# A helical minibinder against HosA

The surface that this 73-residue minibinder covers on HosA, a bacterial transcriptional regulator, combines a small hydrophobic patch with exposed backbone and charged side chains. Two helical segments and their connecting loop form the main part, and the arginine-rich end of another helix lies alongside.

Target sequence: MSTTSVRSDSFEASAAAKIAETHPDADLMALRASFNLVRLSTLHMHRLESQVHRDAGWSMAGFRVMFCVWVAGELEPREIARFSGLSRAAVSSVLNTLERDGLVERHRESVDRRLVTVRLTAQGESRLAAAYGKENAVERAFFAPLGESELDTFVVLLRRLLRQRAD

Starting binder: SRYPKASPEDAKKALEKVVEEGTDNDFEFAILFYVKRGVSAKEALEFAKEAGYSPEEVEAGKEFLQELDYAPQ

Folding the sequences together gives this model.
């Protein structure tokens, strides 16, 4: 970022000022928090994709699917959607790609197609494990501006917010 | 299923940790994980109650398992 640019918080401050004029009762701290949460999340995901997962040969969505399945051992596609945060359609598309690449396999357990489960292949597990070391290094660097106590507090606050039900 | 079985004690410890540190998804994941590994839905939900989840949270967990056909009550 250029050192001579208008400060990035100048857009945030301008937005808060405009909202205060038109909505004098607005909670401006909630506005600032919401605004920056989205920007931070986007920045973080972009760095992981560009520095880890693109080189590993899958999208960020592909990583999220593989990770959920790896942690659980196996999952049905609807469970993958629930835990990855992806739509059912996105999960289906990602699974087709991962299966084509030999990283996951679909398994039919009982009658016809009623129960389909997804597992990582041995190759999928090995490739995911190899990528994790790089993932953690990028995560560590991303949060390095925070002190240890500050990062602990940040995690606590994130968990508190995420405990709310989506509905 | 081909899951290695998990002990009820492992489920209880996991839920105690999740109530302290986890998110909503972590609760759902934990109960599903152990139910898939042989812990009954009833036991998992009782462990959640004992760990400190509210009655509303425990009921939501029961509904989640029912939607996935794991709580044949």
């Amino acid at each position: 970022m250029s050192t001579t640019s208008v400060r990035s918080d100048s857009f945030e401050a301008s937005a808060a000022a405009k909202i205060a004029e038109t909505h004098p009762d607005a909670d401006l701290m909630a506005l600032r928090a919401s605004f920056n949460l989205v920007r931070l999340s986007t920045l973080h995901m972009h760095r992981l994709e560009s520095q880890v997962h693109r080189d590993a040969g899958w999208s960020m969505a592909g990583f999220r699917v593989m990770f959920c399945v790896w942690v659980a051992g196996e999952l049905e596609p609807r469970e993958i959607a629930r835990f990855s945060g992806l739509s059912r359609a996105a999960v289906s598309s990602v699974l087709n790609t991962l299966e084509r690449d030999g990283l996951v396999e679909r398994h039919r357990e009982s009658v016809d197609r009623r129960l389909v489960t997804v597992r990582l292949t041995a190759q999928g597990e090995s490739r995911l494990a190899a990528a994790y070391g790089k993932e953690n290094a990028v995560e560590r660097a991303f949060f390095a501006p925070l002190g240890e106590s500050e990062l602990d507090t940040f995690v606590v606050l994130l968990r508190r917010l995420l405990r709310q039900r989506a509905d | 299923s081909r899951y290695p079985k998990a002990s009820p004690e492992d489920a209880k410890k996991a839920l105690e940790k999740v109530v302290e540190e986890g998110t909503d998804n972590d609760f759902e994941f934990a109960i599903l994980f152990y139910v898939k590994r042989g812990v009954s839905a009833k036991e998992a939900l009782e462990f959640a109650k004992e760990a400190g989840y509210s009655p509303e949270e425990v009921e939501a967990g029961k509904e989640f398992l029912q939607e996935l056909d794991y709580a044949p009550q």

All structures and effects on binding are computed, not measured, and reflect how a prediction model rates each interface. Each variant is made from and compared with the template, the best design so far, which at first is the starting binder. Mutations always refer to the binder.

## 1. E21Q+F29W+Y53E

Binder Phe29 rests on the hydrophobic patch, HosA's Val71, Ala72 and Phe83, while Glu21 and Tyr53 only graze target Arg159 and Arg163, respectively. The variant is expected to be a weaker binder, and the model cannot place it reliably. Tryptophan may be too bulky for the patch, although its effect is not isolated.

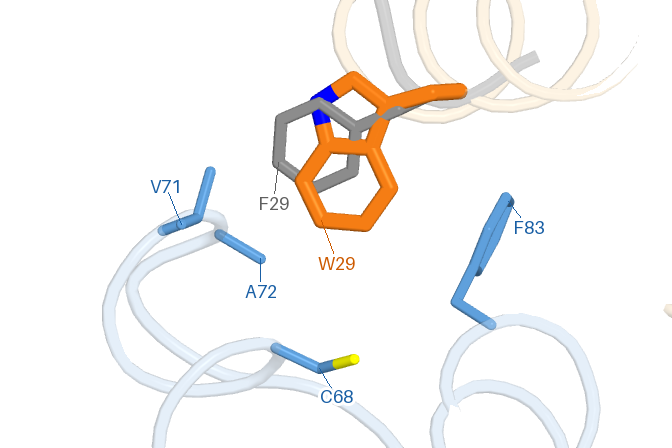
F29W beside HosA Val71, Ala72 and Phe83, with the old side chain gray, the new one orange and target residues blue. Throughout, dashed lines are the polar contacts of just the one model drawn; the text counts only contacts that most of the models share.

## 2. D24E+F33S+E57D

Binder Asp24 and Glu57 form salt bridges with HosA Arg165 and Arg163, respectively, and Phe33 skims the hydrophobic patch. These mutations are predicted to destabilize the complex. No dependable binding geometry emerges, so the altered reach of the acids and the missing ring are only possible explanations.

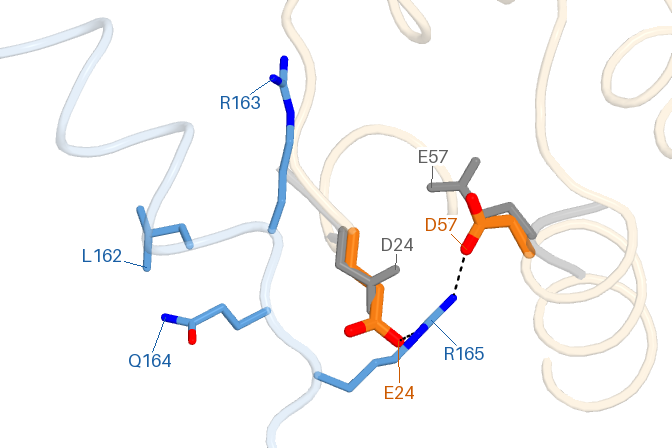
D24E and E57D near HosA Leu162 to Arg165.

## 3. F29M+K36H+F64A

Phe29 covers the patch, Lys36 pairs with HosA Glu79, and Phe64, in binder helix 4, lies against target Arg82 and Phe83. The variant is inferior by the score, and its placement is uncertain. Removing both rings around HosA Phe83 plausibly costs packing, and histidine is a short, mostly neutral substitute for lysine.

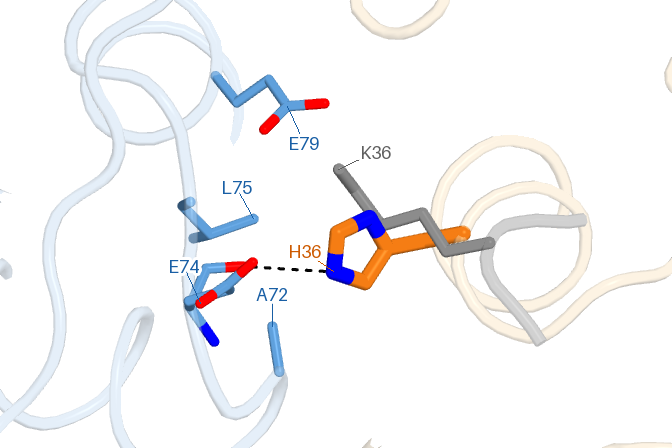
K36H with HosA Glu74, Leu75 and Glu79.

## 4. D24N+L68F

Asp24, in binder helix 2, pairs with HosA Arg165, and Leu68, in helix 4, touches target Arg78 and Glu79. The result is a large predicted gain, and this variant becomes the template.

Asn24 gives up the salt bridge but stays against Arg165, and its backbone hydrogen-bonds to that of HosA Leu162. Phe68 keeps leucine's partners, extends to target Arg82 and makes a backbone hydrogen bond to Arg78. A broad ring probably suits these long charged side chains, whose stems offer nonpolar surface, but either mutation could supply the gain.

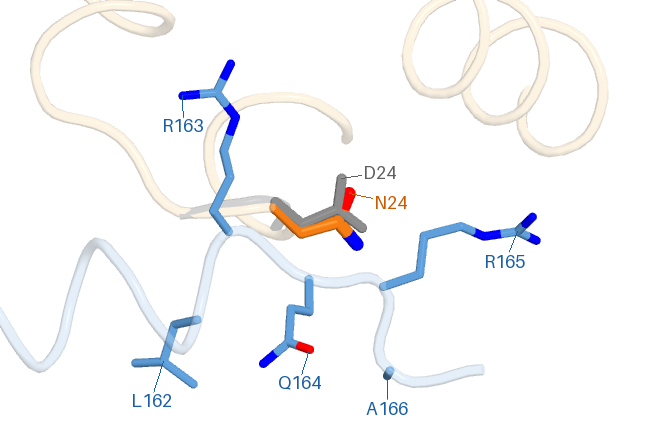
D24N beside HosA Leu162 to Ala166.

## 5. Y3L+V19A+K42E

Tyr3, in the binder's opening loop, hydrogen-bonds to HosA Glu74, and the backbone of Val19 to target Arg163. Lys42 has no lasting contact with HosA. The modelled interface improves, and all three mutations pass into the template.

Leu3 loses the hydrogen bond but lies along HosA Gly73 and Glu74, perhaps fitting that loop better, and Phe29 regains a contact with target Val71 that lapsed in variant 4. Ala19 keeps the backbone bond, and Glu42 stays out of the interface.

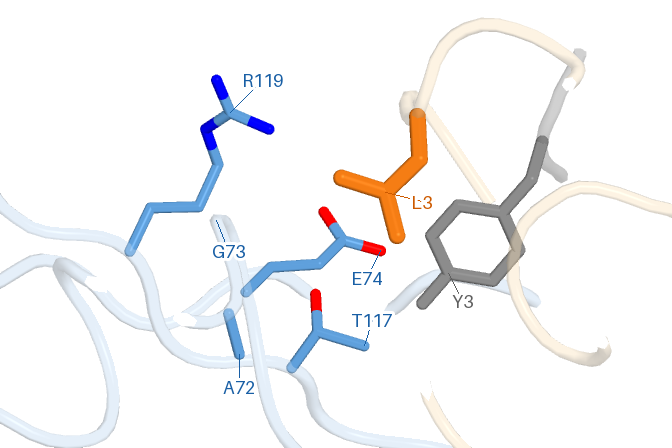
Y3L near HosA Gly73, Glu74 and Arg119.

## 6. L3I+E57G

Leu3 covers HosA Gly73 and Glu74, while Glu57 pairs with target Arg163. The outcome is a predicted loss. Ile3 retains only the Glu74 contact, and Gly57 cannot form a salt bridge. Either deficit could be responsible, and glycine may also loosen binder helix 4.

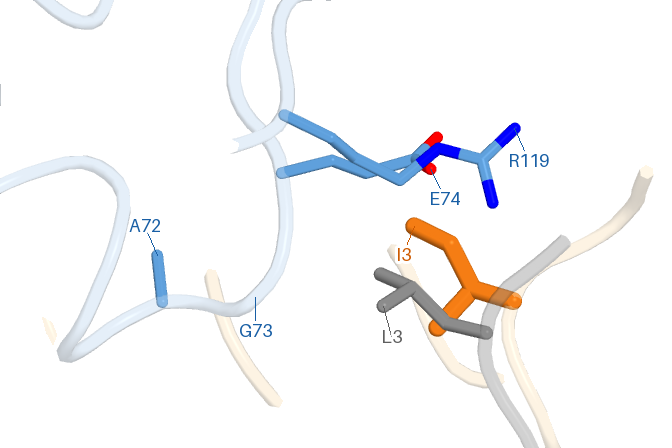
L3I beside HosA Ala72, Gly73 and Glu74.

## 7. N24D+F29D+A60D

Asn24 meets HosA Leu162, Arg163 and Arg165, Ala60 also touches Arg165, and Phe29 occupies the patch. This variant is expected to be a much weaker binder, and it has no reliable docked structure. The starting binder accommodates Asp24, so suspicion falls more on the other aspartates, especially Asp29, which would bury a charge against nonpolar surface.

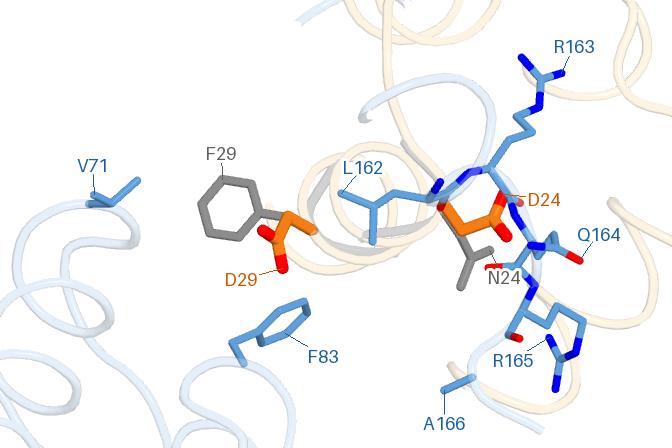
F29D and N24D overlaid on the template's pose, with HosA Val71, Phe83 and Leu162 to Ala166.

## 8. F33G+E57L+F68M

Phe33 brushes the patch, Glu57 pairs with HosA Arg163, and Phe68 spans target Arg78, Glu79 and Arg82. The modelled interface deteriorates. Met68 holds only Arg78, Leu57 forfeits the salt bridge, and Gly33 makes no persistent contact. Binder Arg37 also loses its hydrogen bond to HosA Ala72. A new salt bridge from Glu63 to target Arg165 apparently cannot compensate.

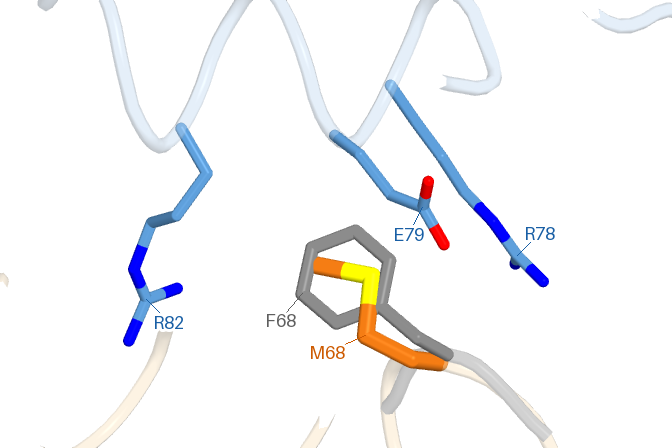
F68M against HosA Arg78, Glu79 and Arg82.

## 9. Y53F+F64M+D69G

Tyr53 just reaches HosA Arg163, Phe64 leans on target Arg82 and Phe83, and Asp69 forms a salt bridge with target Arg78. The combination is predicted to stabilize the complex and becomes the template.

Met64 keeps the same partners, whereas Phe53 leaves the interface and Gly69 scarcely meets Arg78. Elsewhere, binder Tyr70 gains a hydrogen bond to HosA Glu79, and Lys36 settles against target Leu75. Flexible methionine and glycine may let their neighbours adjust, though the separate contributions are unknown.

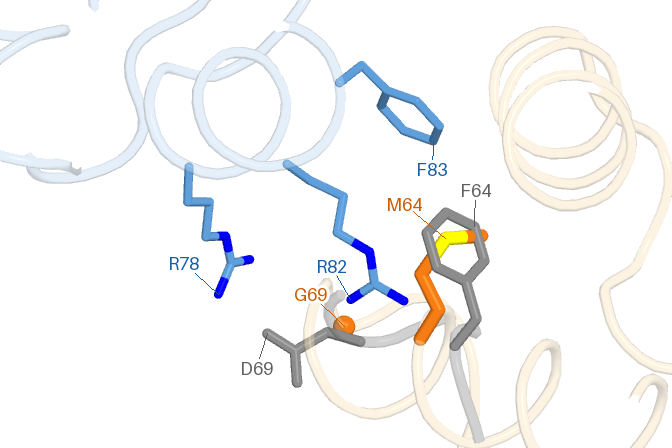
F64M and D69G with HosA Arg78, Arg82 and Phe83.

## 10. E28D+R37K+M64Y

Glu28 pairs with HosA Arg82 and touches Phe83, Met64 contacts both, and Arg37 hydrogen-bonds to the backbone of target Ala72. The variant is far inferior by the score.

Asp28 pairs with HosA Arg165 instead, Lys37 finds no steady partner, and Tyr64 loses Phe83. Both charges are conserved, which suggests that glutamate's reach and arginine's hydrogen-bonding geometry matter, although tyrosine could account for much of the loss.

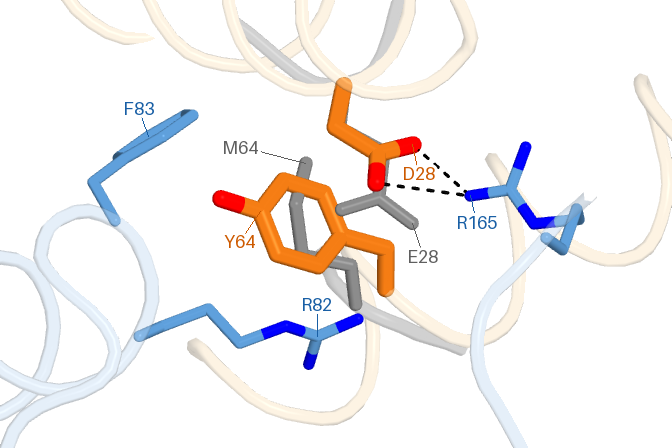
E28D and M64Y among HosA Arg82, Phe83 and Arg165.

## 11. E28L+F29I

These neighbours in binder helix 2 both touch HosA Phe83, with Glu28 also bridging to target Arg82 and Phe29 covering Val71 and Ala72. A large predicted loss follows. Each new side chain keeps only its Phe83 contact. Hydrophobicity alone seems insufficient, since leucine cannot pair with arginine and isoleucine does not span the patch.

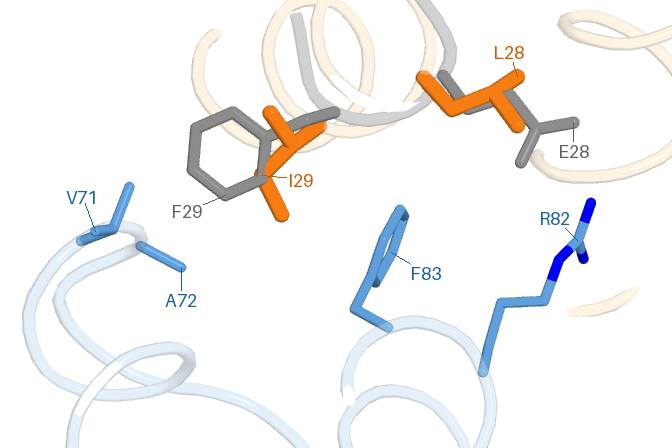
E28L and F29I with HosA Val71, Ala72, Arg82 and Phe83.

## 12. R2Y+M64Y

Binder Arg2 lies against HosA Arg119 despite their like charges, and Met64 contacts target Arg82 and Phe83. The modelled interface deteriorates sharply.

Tyr2 rests on HosA Glu74 and Arg119 without the repulsion, so its contacts do not explain the result. Tyr64 again misses Phe83, and Glu28 also slips off that ring. Together with variant 10, this points to a poor fit for tyrosine at position 64, though M64Y is not tested alone.

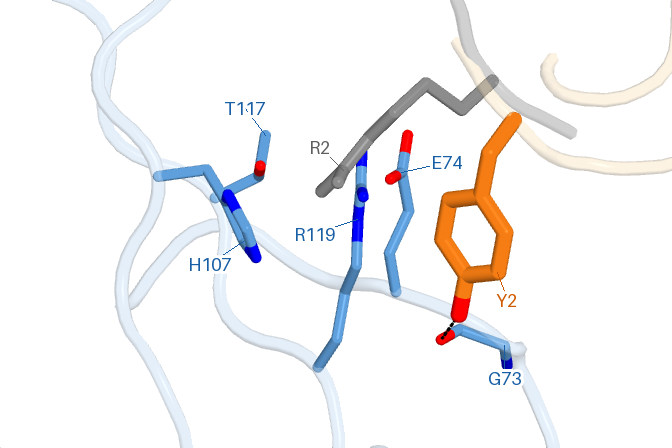
R2Y near HosA Glu74, His107, Thr117 and Arg119.

## 13. L3Y+M64F+F68L

These mutations restore starting residues where Leu3 meets the HosA loop, Met64 meets target Arg82 and Phe83, and Phe68 spans target Arg78, Glu79 and Arg82. They are predicted to destabilize the complex greatly.

Tyr3 exchanges the Gly73 contact for a hydrogen bond to HosA Glu74, Phe64 keeps methionine's partners, and Leu68 falls short of Arg82. Binder Tyr70 loses its bond to Glu79. This supports the value of the earlier substitutions as a group without ranking them.

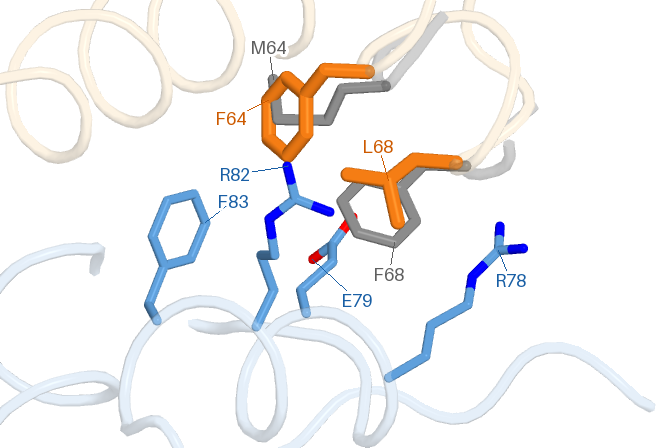
M64F and F68L against HosA Arg78, Glu79, Arg82 and Phe83.

## 14. E21I+R37F

Glu21 makes glancing contact with HosA Arg159, and Arg37 donates a hydrogen bond to the backbone of target Ala72. The variant is expected to be a far weaker binder. Ile21 remains peripheral, while Phe37 cannot make the bond, and Leu3 loses its packing on HosA Glu74. A weakened hold on this target loop is the likelier cause.

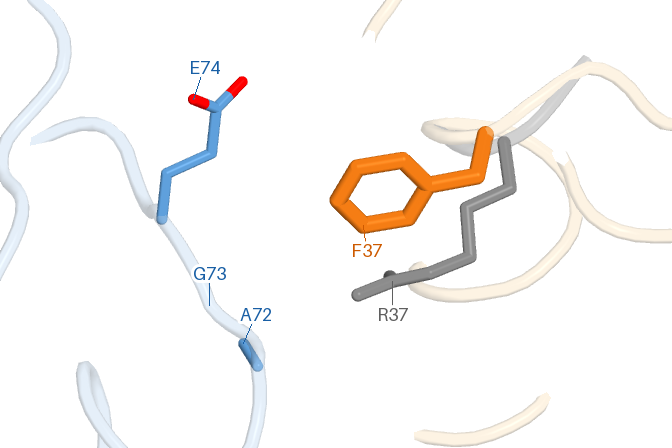
R37F beside HosA Ala72, Gly73 and Glu74.

## 15. R2I+K36I+F68Q

Arg2 abuts HosA Arg119, Lys36 runs along target Glu74 and Leu75 to pair with Glu79, and Phe68 covers target Arg78, Glu79 and Arg82. The predicted loss is large, and the binder's position becomes uncertain. Removing a salt bridge and a ring from around Glu79 is a plausible reason.

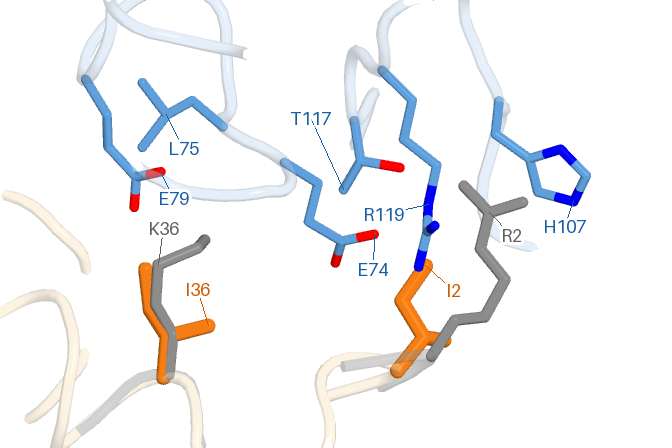
R2I and K36I overlaid on the template's pose, with HosA Glu74, Leu75, Glu79 and Arg119.

## 16. F29Y+E57D+G69E

Phe29 sits on the patch. In this template Glu57 only grazes HosA Arg163 and Arg165, as Gly69 does target Arg78. By the score, the variant is inferior.

Tyr29 keeps the packing and hydrogen-bonds to the backbone of HosA Val71, while Asp57 and Glu69 gain salt bridges to Arg165 and Arg78, respectively. Binder Glu67 loses a backbone bond to Arg78, but the contacts do not clearly explain the outcome. The new polar interactions may not repay the cost of shedding water.

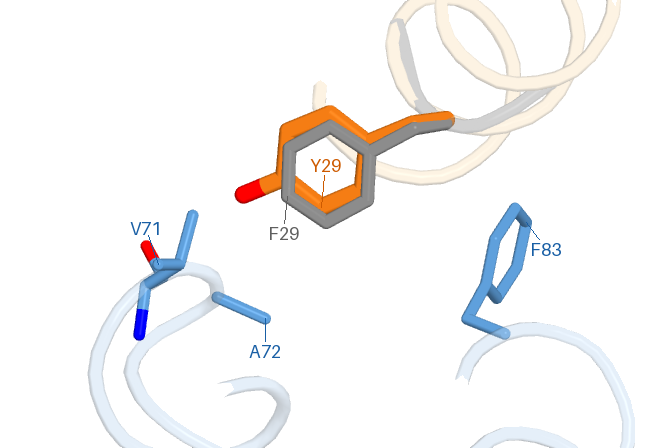
F29Y with HosA Val71, Ala72 and Phe83.

## 17. L32K+R37K+F68H

Leu32 nestles against HosA Glu79 and Phe83, Arg37 bonds to target Ala72, and Phe68 lies across target Arg78, Glu79 and Arg82. The mutations are predicted to destabilize the complex severely, leaving no trustworthy geometry. Lys32 would bring charge into a packed position, histidine offers a smaller, more polar ring, and Lys37 may miss its bond as in variant 10.

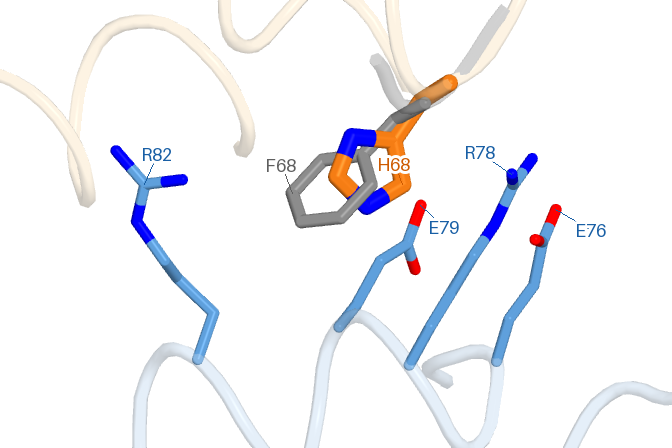
F68H overlaid on the template's pose, with HosA Glu76, Arg78, Glu79 and Arg82.

## What HosA asks of a binder

The best design overall is variant 9, which carries Y3L+V19A+D24N+K42E+Y53F+F64M+L68F+D69G and is far superior to the starting binder by the score. Its interface is modelled with confidence.

Final binder: SRLPKASPEDAKKALEKVAEEGTNNDFEFAILFYVKRGVSAEEALEFAKEAGFSPEEVEAGKEMLQEFGYAPQ

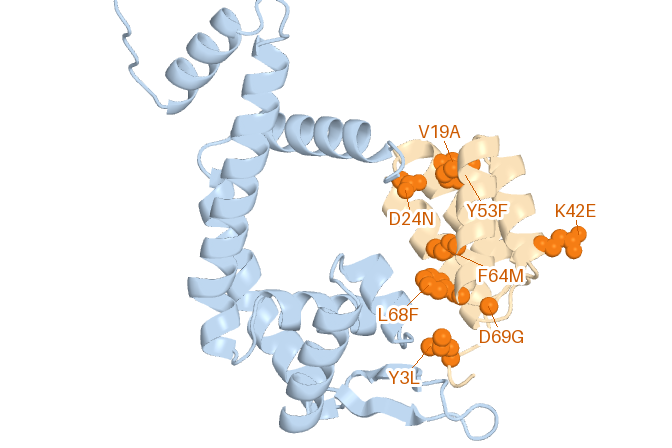
The final complex, with HosA pale blue, the binder pale orange and side chains that differ from the start as orange spheres.

The predictions favor an interface carried by binder helices 2 and 4, although every variant combines mutations, so individual preferences are inferred. On helix 2, they favor phenylalanine at 29 across HosA Val71, Ala72 and Phe83, with leucine at 32 beside it. Long charged side chains frame this core: glutamate at 28 for target Arg82, lysine at 36 for target Glu79, and arginine at 37 for the backbone of target Ala72.

On helix 4, they favor flexible, nonpolar methionine at 64 against HosA Phe83, and phenylalanine at 68 across target Arg78, Glu79 and Arg82, followed by glycine in the loop at 69. At the edges, the preferred design uses leucine at 3 on the target's Gly73 and Glu74, and neutral asparagine at 24 beside its Leu162 and Arg165.

The predictions argue against charge at 29 or 32, smaller or more polar residues at 68, tyrosine at 64, and even like-charged replacements at 28 and 37. They give little reason to add salt bridges at the rim for their own sake, since a well-fitted core appears to count for more on this surface.